Target, tubulin-specific chaperone A from Trichonephila: MNQLIMTSKSPRRTPTPPPLPPCEQLQLNKAELSKMVTFRKHKLACIQELQAMPDHHPEDPFYARAAAELQEIEETIQIAVSDMTLPPPL

Starting binder, an antibody Fv: VH: QVQLVQSGAEVKKPGASVKVSCKASGYSFTYSIMHWVRQAPGQGLEWMGRIYPDKGDTKYAPRLQDRVTMTRDTSTSTVYMELSSLRSEDTAVYYCASTLYPFDYWGQGTTVTVSS VL: DVVMTQSPLSLPVTLGQPASISCKSSQSLSHENVPNYLNWFQQRPGQSPRRLIYQVSNRAPGVPDRFSGSGSGTDFTLKISRVEAEDVGVYYCLQNIGGLQLFGQGTRLEIK

Structure prediction before any mutation:
């Protein structure tokens, strides 16, 4: 699919699965959120250990990559939580 | 040392546009989100949006999304915020800010004055 | 829409006395097993803001022990156990909701 400069549409990699019943969709959402929170927890621990090293500096590539991944997952978590608990924006 | 250095003060007329720059140094520019926050005189802080410098992905405050554009130049480690169709209520100090968990860094602020 | 409301908006305090600042959200921000991303910022007169507290209760590096944060659900509190002259300024709570950053309106702390 050709994307026009004035319009941006993300190509789909796989077909969208059909919607699950509401109860099963809630269970799937909780399971994915739990994985995201687990991933975030371990990324944060990694950052804290790297920062505790005597030779730590802000341009360290292991730290920089871990910090970027932490920021991305934190935003993803906040979007997911908002989608489950708040009404859609008007 | 981590630094965020912003461009100088601007005076604009209503209806014009302004583009403020924020140059980063002392850290890996592409690995940290850059936020823009403004503060009208005597008022509180208002978040305007953020940009991921690696791919240029943006998210803007809904109130401003029709008028704000954030871009970056990775070769100069610089983020830009452009606000169009300026109004007098856009008079504010504009800050860039970046988080390198658990630290955050703020630019010195750029005063933009919109007057008729 | 979620609104973050601070009280009081103006807080005169005698030097050496405690201070307490409230931040309330119009809707619950807690979810099971998810950390709350409520932050507190300080802006001293003529300066850029700086982070004091992240994730409700964690002090940012270099922030003195006299600052503490607490809360859950819709109600969050920043406390200063003994106010010092350098604490003069405006304090903001900040919540990250749906990828958006929402500031409270600020609390101006002054020495009586």
């Amino acid at each position: 699919m050709n994307q026009l400069i004035m319009t941006s549409k993300s190509p789909r990699r796989t077909p969208t699965p059909p919607p699950l019943p509401p109860c099963e969709q809630l269970q799937l959402n909780k399971a994915e959120l739990s994985k995201m929170v687990t991933f975030r927890k371990h990324k944060l621990a990694c950052i804290q250990e790297l920062q505790a090293m005597p030779d730590h500096h802000p341009e360290d590539p292991f730290y920089a990559r871990a910090a970027a991944e932490l920021q991305e997952i934190e935003e993803t978590i906040q979007i997911a939580v908002s989608d489950m608990t708040l009404p859609p924006p008007l | 040392q981590v630094q965020l250095v912003q461009s100088g003060a601007e005076v604009k007329k209503p209806g014009a546009s302004v583009k403020v720059s924020c140059k980063a140094s002392g850290y890996s520019f592409t690995y940290s989100i850059m936020h823009w926050v403004r503060q009208a005189p005597g008022q509180g802080l208002e978040w305007m949006g953020r940009i991921y410098p690696d791919k240029g992905d943006t998210k803007y405050a809904p109130r401003l999304q029709d008028r704000v554009t954030m871009t970056r130049d990775t070769s100069t480690s610089t983020v830009y915020m452009e606000l169009s169709s300026l109004r007098s209520e856009d008079t504010a100090v504009y800050y860039c800010a970046s988080t390198l968990y658990p630290f955050d860094y703020w630019g010195q602020g750029t005063t933009v004055t919109v007057s008729s | 829409d979620v609104v973050m409301t601070q009280s009081p908006l103006s807080l005169p305090v005698t030097l050496g006395q405690p201070a307490s600042i409230s931040c309330k959200s119009s809707q619950s921000l807690s979810h099971e097993n998810v950390p709350n991303y409520l932050n507190w910022f300080q802006q001293r007169p003529g300066q850029s803001p700086r982070r004091l507290i992240y994730q409700v209760s964690n002090r940012a590096p270099g922030v003195p022990d006299r600052f503490s944060g607490s809360g859950s659900g819709t109600d969050f509190t920043l406390k200063i156990s003994r106010v010092e002259a350098e604490d003069v300024g405006v304090y903001y709570c900040l919540q990250n909701i749906g990828g958006l950053q929402l500031f409270g309106q600020g609390t101006r702390l002054e020495i009586k």

The site is mostly helical. In the starting design, VH lies along the target from loop residue P58 through Y63, A68 and Q71 to the acidic E72 and E75. VL covers a neighbouring surface where the hydrophobic L33 and V81 accompany the polar R40, E74 and Q78.

All structures and outcomes here come from computation, and none has been measured. Residues are numbered sequentially along each chain, and binder residues are marked VH or VL. Each variant is compared with the parent sequence, meaning the best design up to that point.

## Variant 1: VH Y52

True or false: VH Y52->M would cost the binder some of its binding to the target.

Result: True, binding is predicted to fall. In CDR-H2, VH Y52 rests against target E72 and hydrogen bonds to E75. Methionine keeps the E72 contact but has no hydroxyl to offer E75, which is the likely cost. Nearby, the hydrogen bond to target Q71 from the VH I33 backbone gives way to one from the VH T99 side chain.

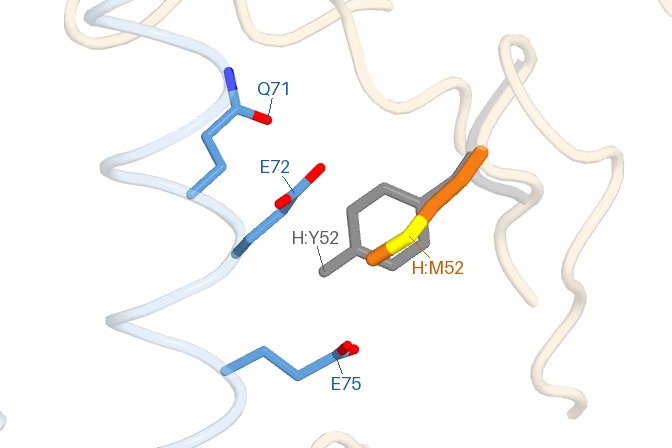
VH Y52->M beside target Q71, E72 and E75, with the old side chain in gray, the new one in orange and target residues in blue. The close-ups each come from a single predicted structure, whose polar contacts are dashed; some don't hold up in repeat predictions, and the text doesn't count them.

## Variant 2: VH R50

How does VH R50->L rate for affinity: positive, negative or null?

Result: Negative, according to the prediction. VH R50, also in CDR-H2, forms a salt bridge with target E75. Leucine is uncharged and cannot pair with a carboxylate. The variant has no reliable modelled pose, so blaming the missing bridge is an inference from the parent structure.

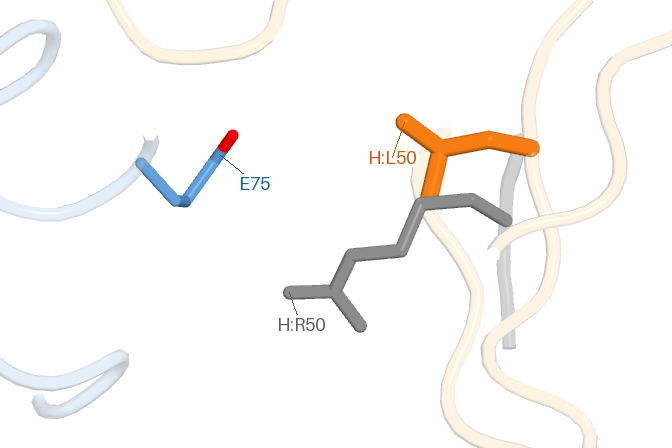
VH R50->L with target E75.

## Variant 3: VL G98

Is VL G98->P worth making?

Result: Probably not; binding is predicted to drop. VL G98 in CDR-L3 just grazes target Q78, I79 and S82, and the proline variant cannot be placed with confidence. Proline adds bulk, restricts the backbone and removes an amide hydrogen, any of which could trouble a loop this close to a helix.

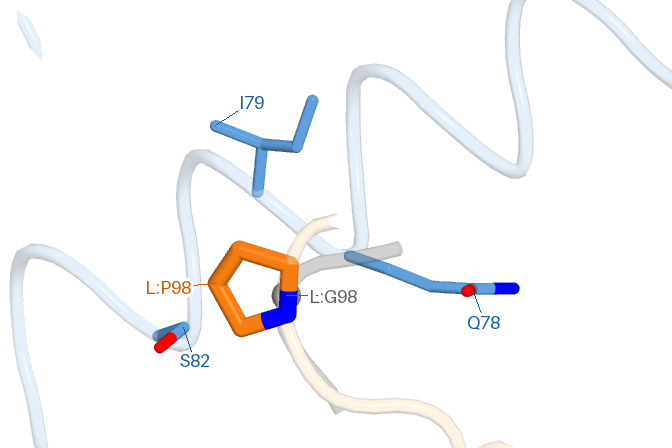
VL G98->P near target Q78, I79 and S82.

## Variant 4: VL H31

What effect does VL H31->N have on binding to the target?

Result: An unfavourable one, with weaker binding expected. The ring of VL H31 in CDR-L1 sits against target L33 and V81, whereas the smaller asparagine hardly reaches them. Contacts elsewhere are both gained and lost, but the simplest reading is that this hydrophobic patch is better covered by a ring than by a short amide.

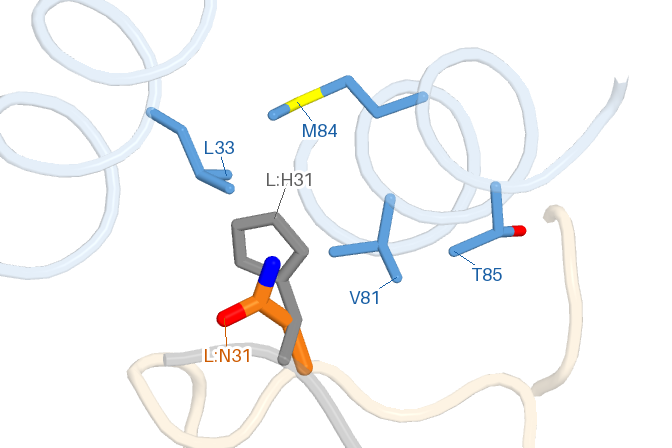
VL H31->N among target L33, V81, M84 and T85.

## Variant 5: VH R50

Will the target be bound less tightly after VH R50->M?

Result: Yes, less tightly in the prediction. Methionine is long and flexible like arginine, but it has no charge for target E75. No dependable pose emerges, and the outcome suggests that a long side chain alone is not enough.

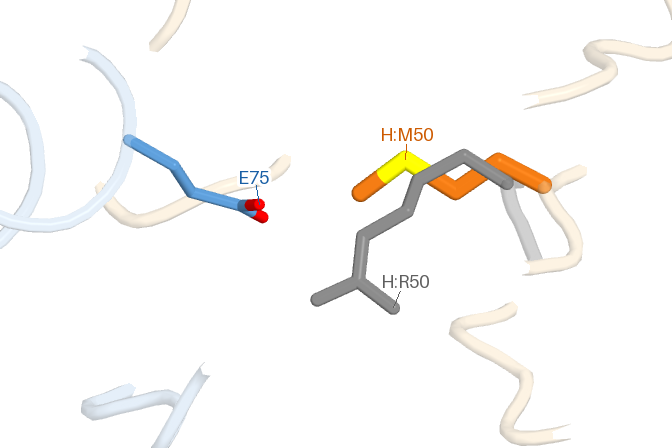
VH R50->M with target E75.

## Variant 6: VL Y37

Does the VL Y37->N variant enhance binding?

Result: No, predicted binding is about the same. VL Y37 in CDR-L1 hydrogen bonds to target R40 and leans on E74 and Q78. Asparagine gives up R40 and Q78 but stays against E74 and hydrogen bonds to it, while VL V34 gains contact with target V37. These changes may offset one another. The parent sequence keeps its tyrosine.

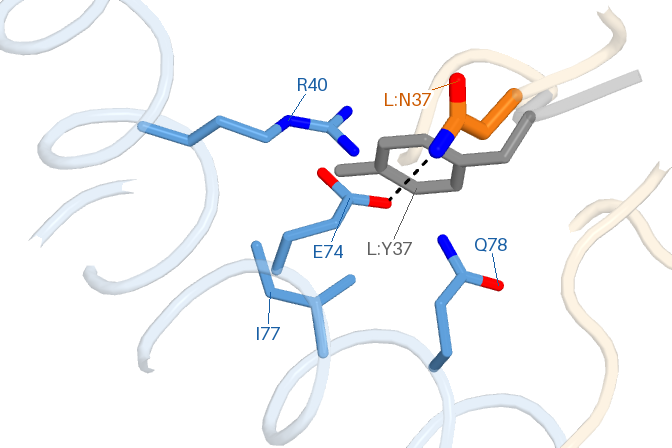
VL Y37->N among target R40, E74, I77 and Q78.

## Variant 7: VH R50

True or false: VH R50->S would weaken the binder's hold on the target.

Result: True, a loss of binding is predicted. Serine can hydrogen bond, but it is neutral and much shorter than the arginine that reaches target E75. The pose is again uncertain, and polarity by itself appears to be no substitute for the salt bridge.

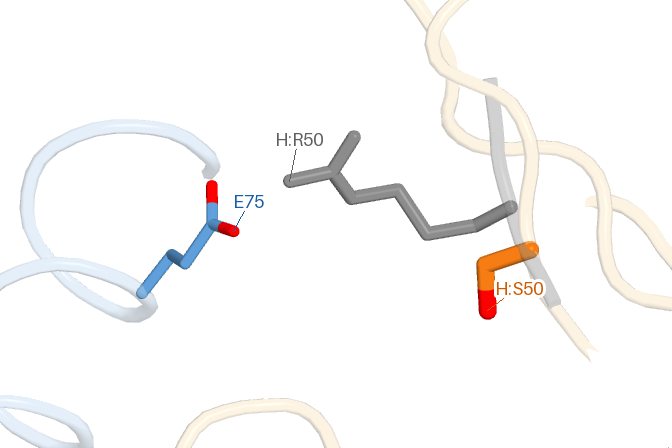
VH R50->S with target E75.

## Variant 8: VL P35

Is VL P35->Y positive, negative or null for affinity?

Result: Strongly negative, by the computed outcome. VL P35 in CDR-L1 only brushes target R40 and Q78, so its direct contacts do little to explain the size of the drop. The variant yields no trustworthy pose. Proline may hold the loop in shape, or there may be no room for a larger side chain.

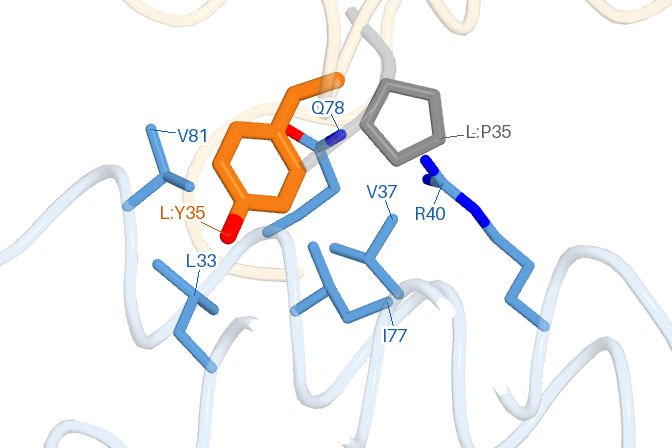
VL P35->Y surrounded by target L33, V37, R40, I77, Q78 and V81.

## Variant 9: VH G26

Would VH G26->L be worth adopting?

Result: Not for binding; little change is expected. VH G26 in CDR-H1 lies at the fringe of the site, skimming target P58 and E59. Leucine likewise only skims E59, a charged residue with little to offer a hydrocarbon side chain. The replacement is not carried forward.

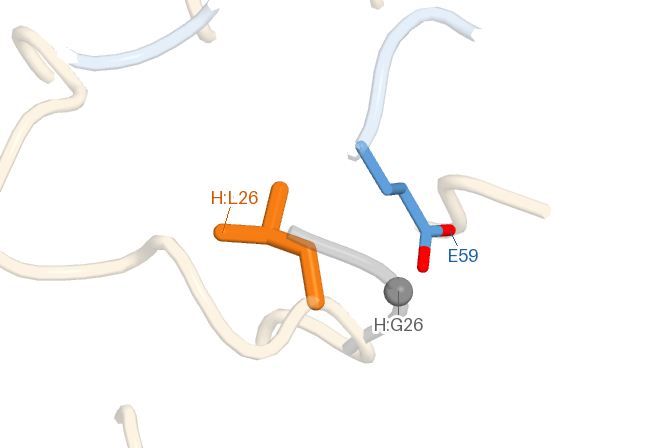
VH G26->L near target E59, with the old binder laid onto the new pose.

## Variant 10: VH R50

How does VH R50->H affect binding?

Result: Unfavourably; predicted binding suffers. Histidine is shorter than arginine and mostly uncharged at neutral pH, making it a poor stand-in opposite target E75. As with leucine, methionine and serine, the pose is unresolved. Together, the four point to a need for both reach and positive charge.

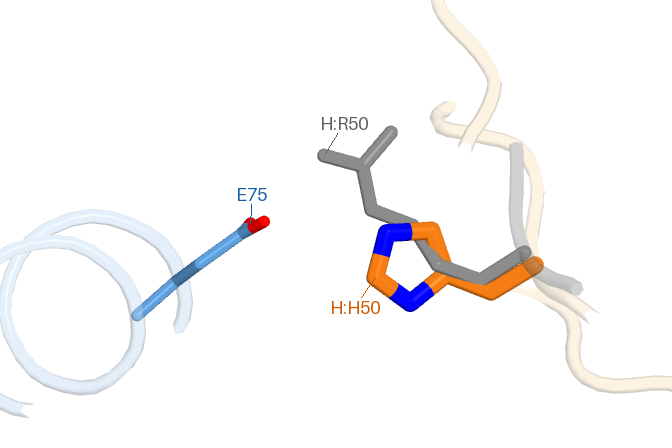
VH R50->H with target E75.

## Variant 11: VL N96

Will VL N96->S loosen the binder's grip on the target?

Result: No, binding is predicted to be much tighter. VL N96 in CDR-L3 presses against target Q78, and serine almost withdraws from it. The gains appear in neighbouring residues. VL Y37 meets target I77, VL Q55 adds a hydrogen bond to E74, and VL V34 trades contact with V81 for V37.

The smaller side chain plausibly lets VL settle more closely onto the helices. This variant becomes the parent sequence.

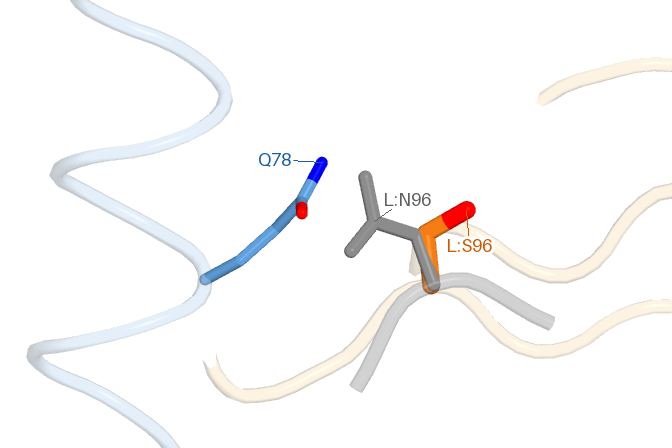
VL N96->S beside target Q78.

## Variant 12: VH Y27

Does VH Y27->N strengthen binding?

Result: Yes, it improves predicted binding. VH Y27 in CDR-H1 makes only glancing contact with target P58 and E59. Asparagine nestles against E59 and hydrogen bonds to it, a natural pairing of amide and carboxylate.

Further along, VH L100 leaves target Y63 for A64, A67 and A68, whose small nonpolar side chains suit a leucine, and VH I33 loses its backbone hydrogen bond to Q71. Both the E59 bond and the leucine's new seat may contribute to the gain. The parent sequence now carries VL N96->S + VH Y27->N.

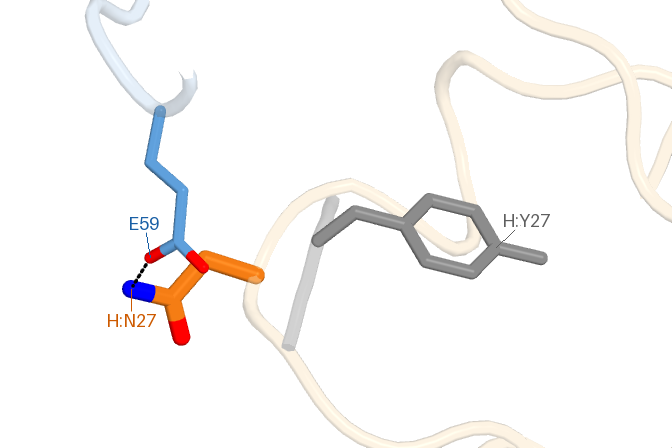
VH Y27->N beside target E59, with the old binder laid onto the new pose.

## Variant 13: VH T99

True or false: VH T99->A would give up some binding.

Result: True, binding is computed to weaken. VH T99 in CDR-H3 hydrogen bonds to target Q71 through its backbone, and alanine preserves that bond. However, the adjacent VH L100 loses contact with target A64, A67 and A68. The threonine side chain may therefore help position the loop.

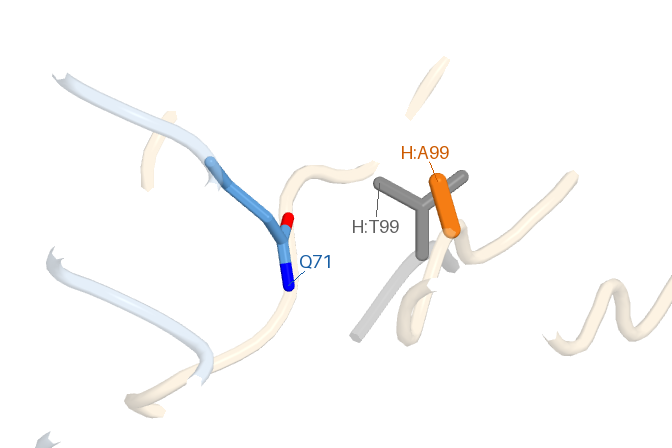
VH T99->A beside target Q71.

## Variant 14: VL Y37

How should VL Y37->T be rated for affinity?

Result: Negative, with a large predicted loss. In the current parent sequence, VL Y37 hydrogen bonds to target E74 and lies against E74, I77 and Q78. Threonine retains only Q78. The hydrogen bonds from VH N27 to target E59 and from the VH L100 backbone to Q71 also disappear.

Asparagine is tolerated in variant 6, where it engages E74, so that contact may matter more than the aromatic ring. The comparison is imperfect because the two variants have different parent sequences.

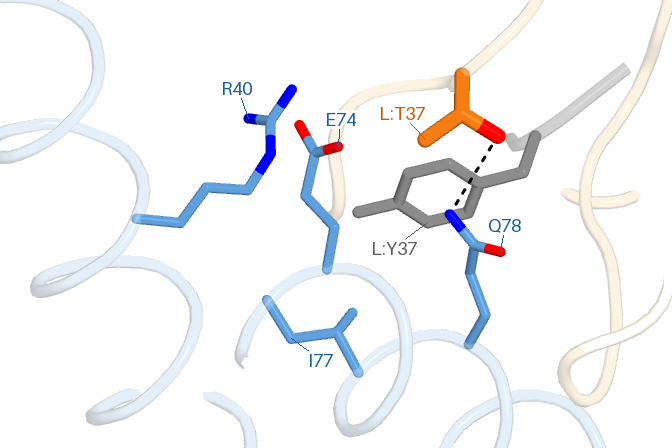
VL Y37->T among target R40, E74, I77 and Q78.

## Variant 15: VL P35

Is there a case for VL P35->L?

Result: Probably not; binding is predicted to fall sharply. VL P35 now rests against target R40, and leucine does too, but the binder's pose shifts. VH N27 loses target E59, which VH Q1 and V2 take up instead, and VH Y31 loses A68. With tyrosine also faring badly here, proline's compact, rigid ring seems important to how the binder sits.

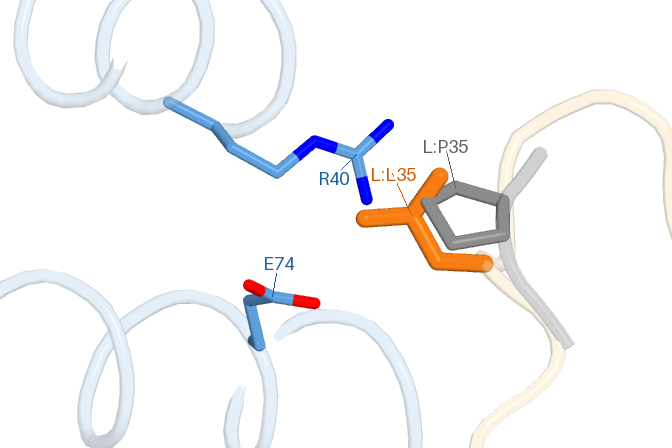
VL P35->L near target R40 and E74, with the old binder laid onto the new pose.

## Variant 16: VL L29

What does VL L29->Y do to binding?

Result: The effect is neutral, with predicted binding essentially unaltered. VL L29 in CDR-L1 is only just within reach of target V81 and T85. Tyrosine makes fuller contact with both, yet the extra contact brings no clear benefit, and the parent sequence stays as it is.

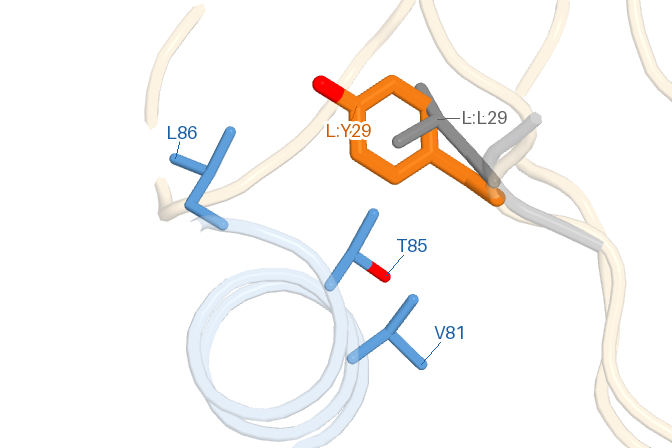
VL L29->Y near target V81, T85 and L86.

## What this target wants

The best design is variant 12, carrying VL N96->S + VH Y27->N. It has a confidently modelled interface and is predicted to bind far better than the starting design.

Final sequence: VH: QVQLVQSGAEVKKPGASVKVSCKASGNSFTYSIMHWVRQAPGQGLEWMGRIYPDKGDTKYAPRLQDRVTMTRDTSTSTVYMELSSLRSEDTAVYYCASTLYPFDYWGQGTTVTVSS VL: DVVMTQSPLSLPVTLGQPASISCKSSQSLSHENVPNYLNWFQQRPGQSPRRLIYQVSNRAPGVPDRFSGSGSGTDFTLKISRVEAEDVGVYYCLQSIGGLQLFGQGTRLEIK

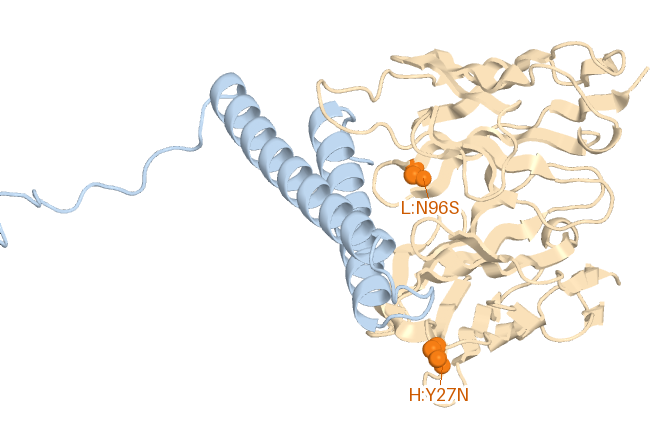
The whole final complex, with the target in pale blue, the binder in pale orange and side chains that differ from the start as orange spheres.

The predictions favor polar partners for the target's glutamates: arginine at VH 50 and tyrosine at VH 52 for E75, asparagine at VH 27 for E59, and a side chain at VL 37 that can hydrogen bond to E74. They also favor a ring at VL 31 over the hydrophobic surface around target V81, and threonine at VH 99, which appears to keep VH L100 on the target's alanine patch. Near target Q78 they favor small residues, with serine at VL 96 and glycine at VL 98.

The replacements to avoid, on these predictions, are those that remove the charge at VH 50, take proline out of VL 35, put proline into VL 98 or shorten VL 37 to threonine. Extra bulk at the edges of the site, at VH 26 or VL 29, is tolerated but brings no predicted gain.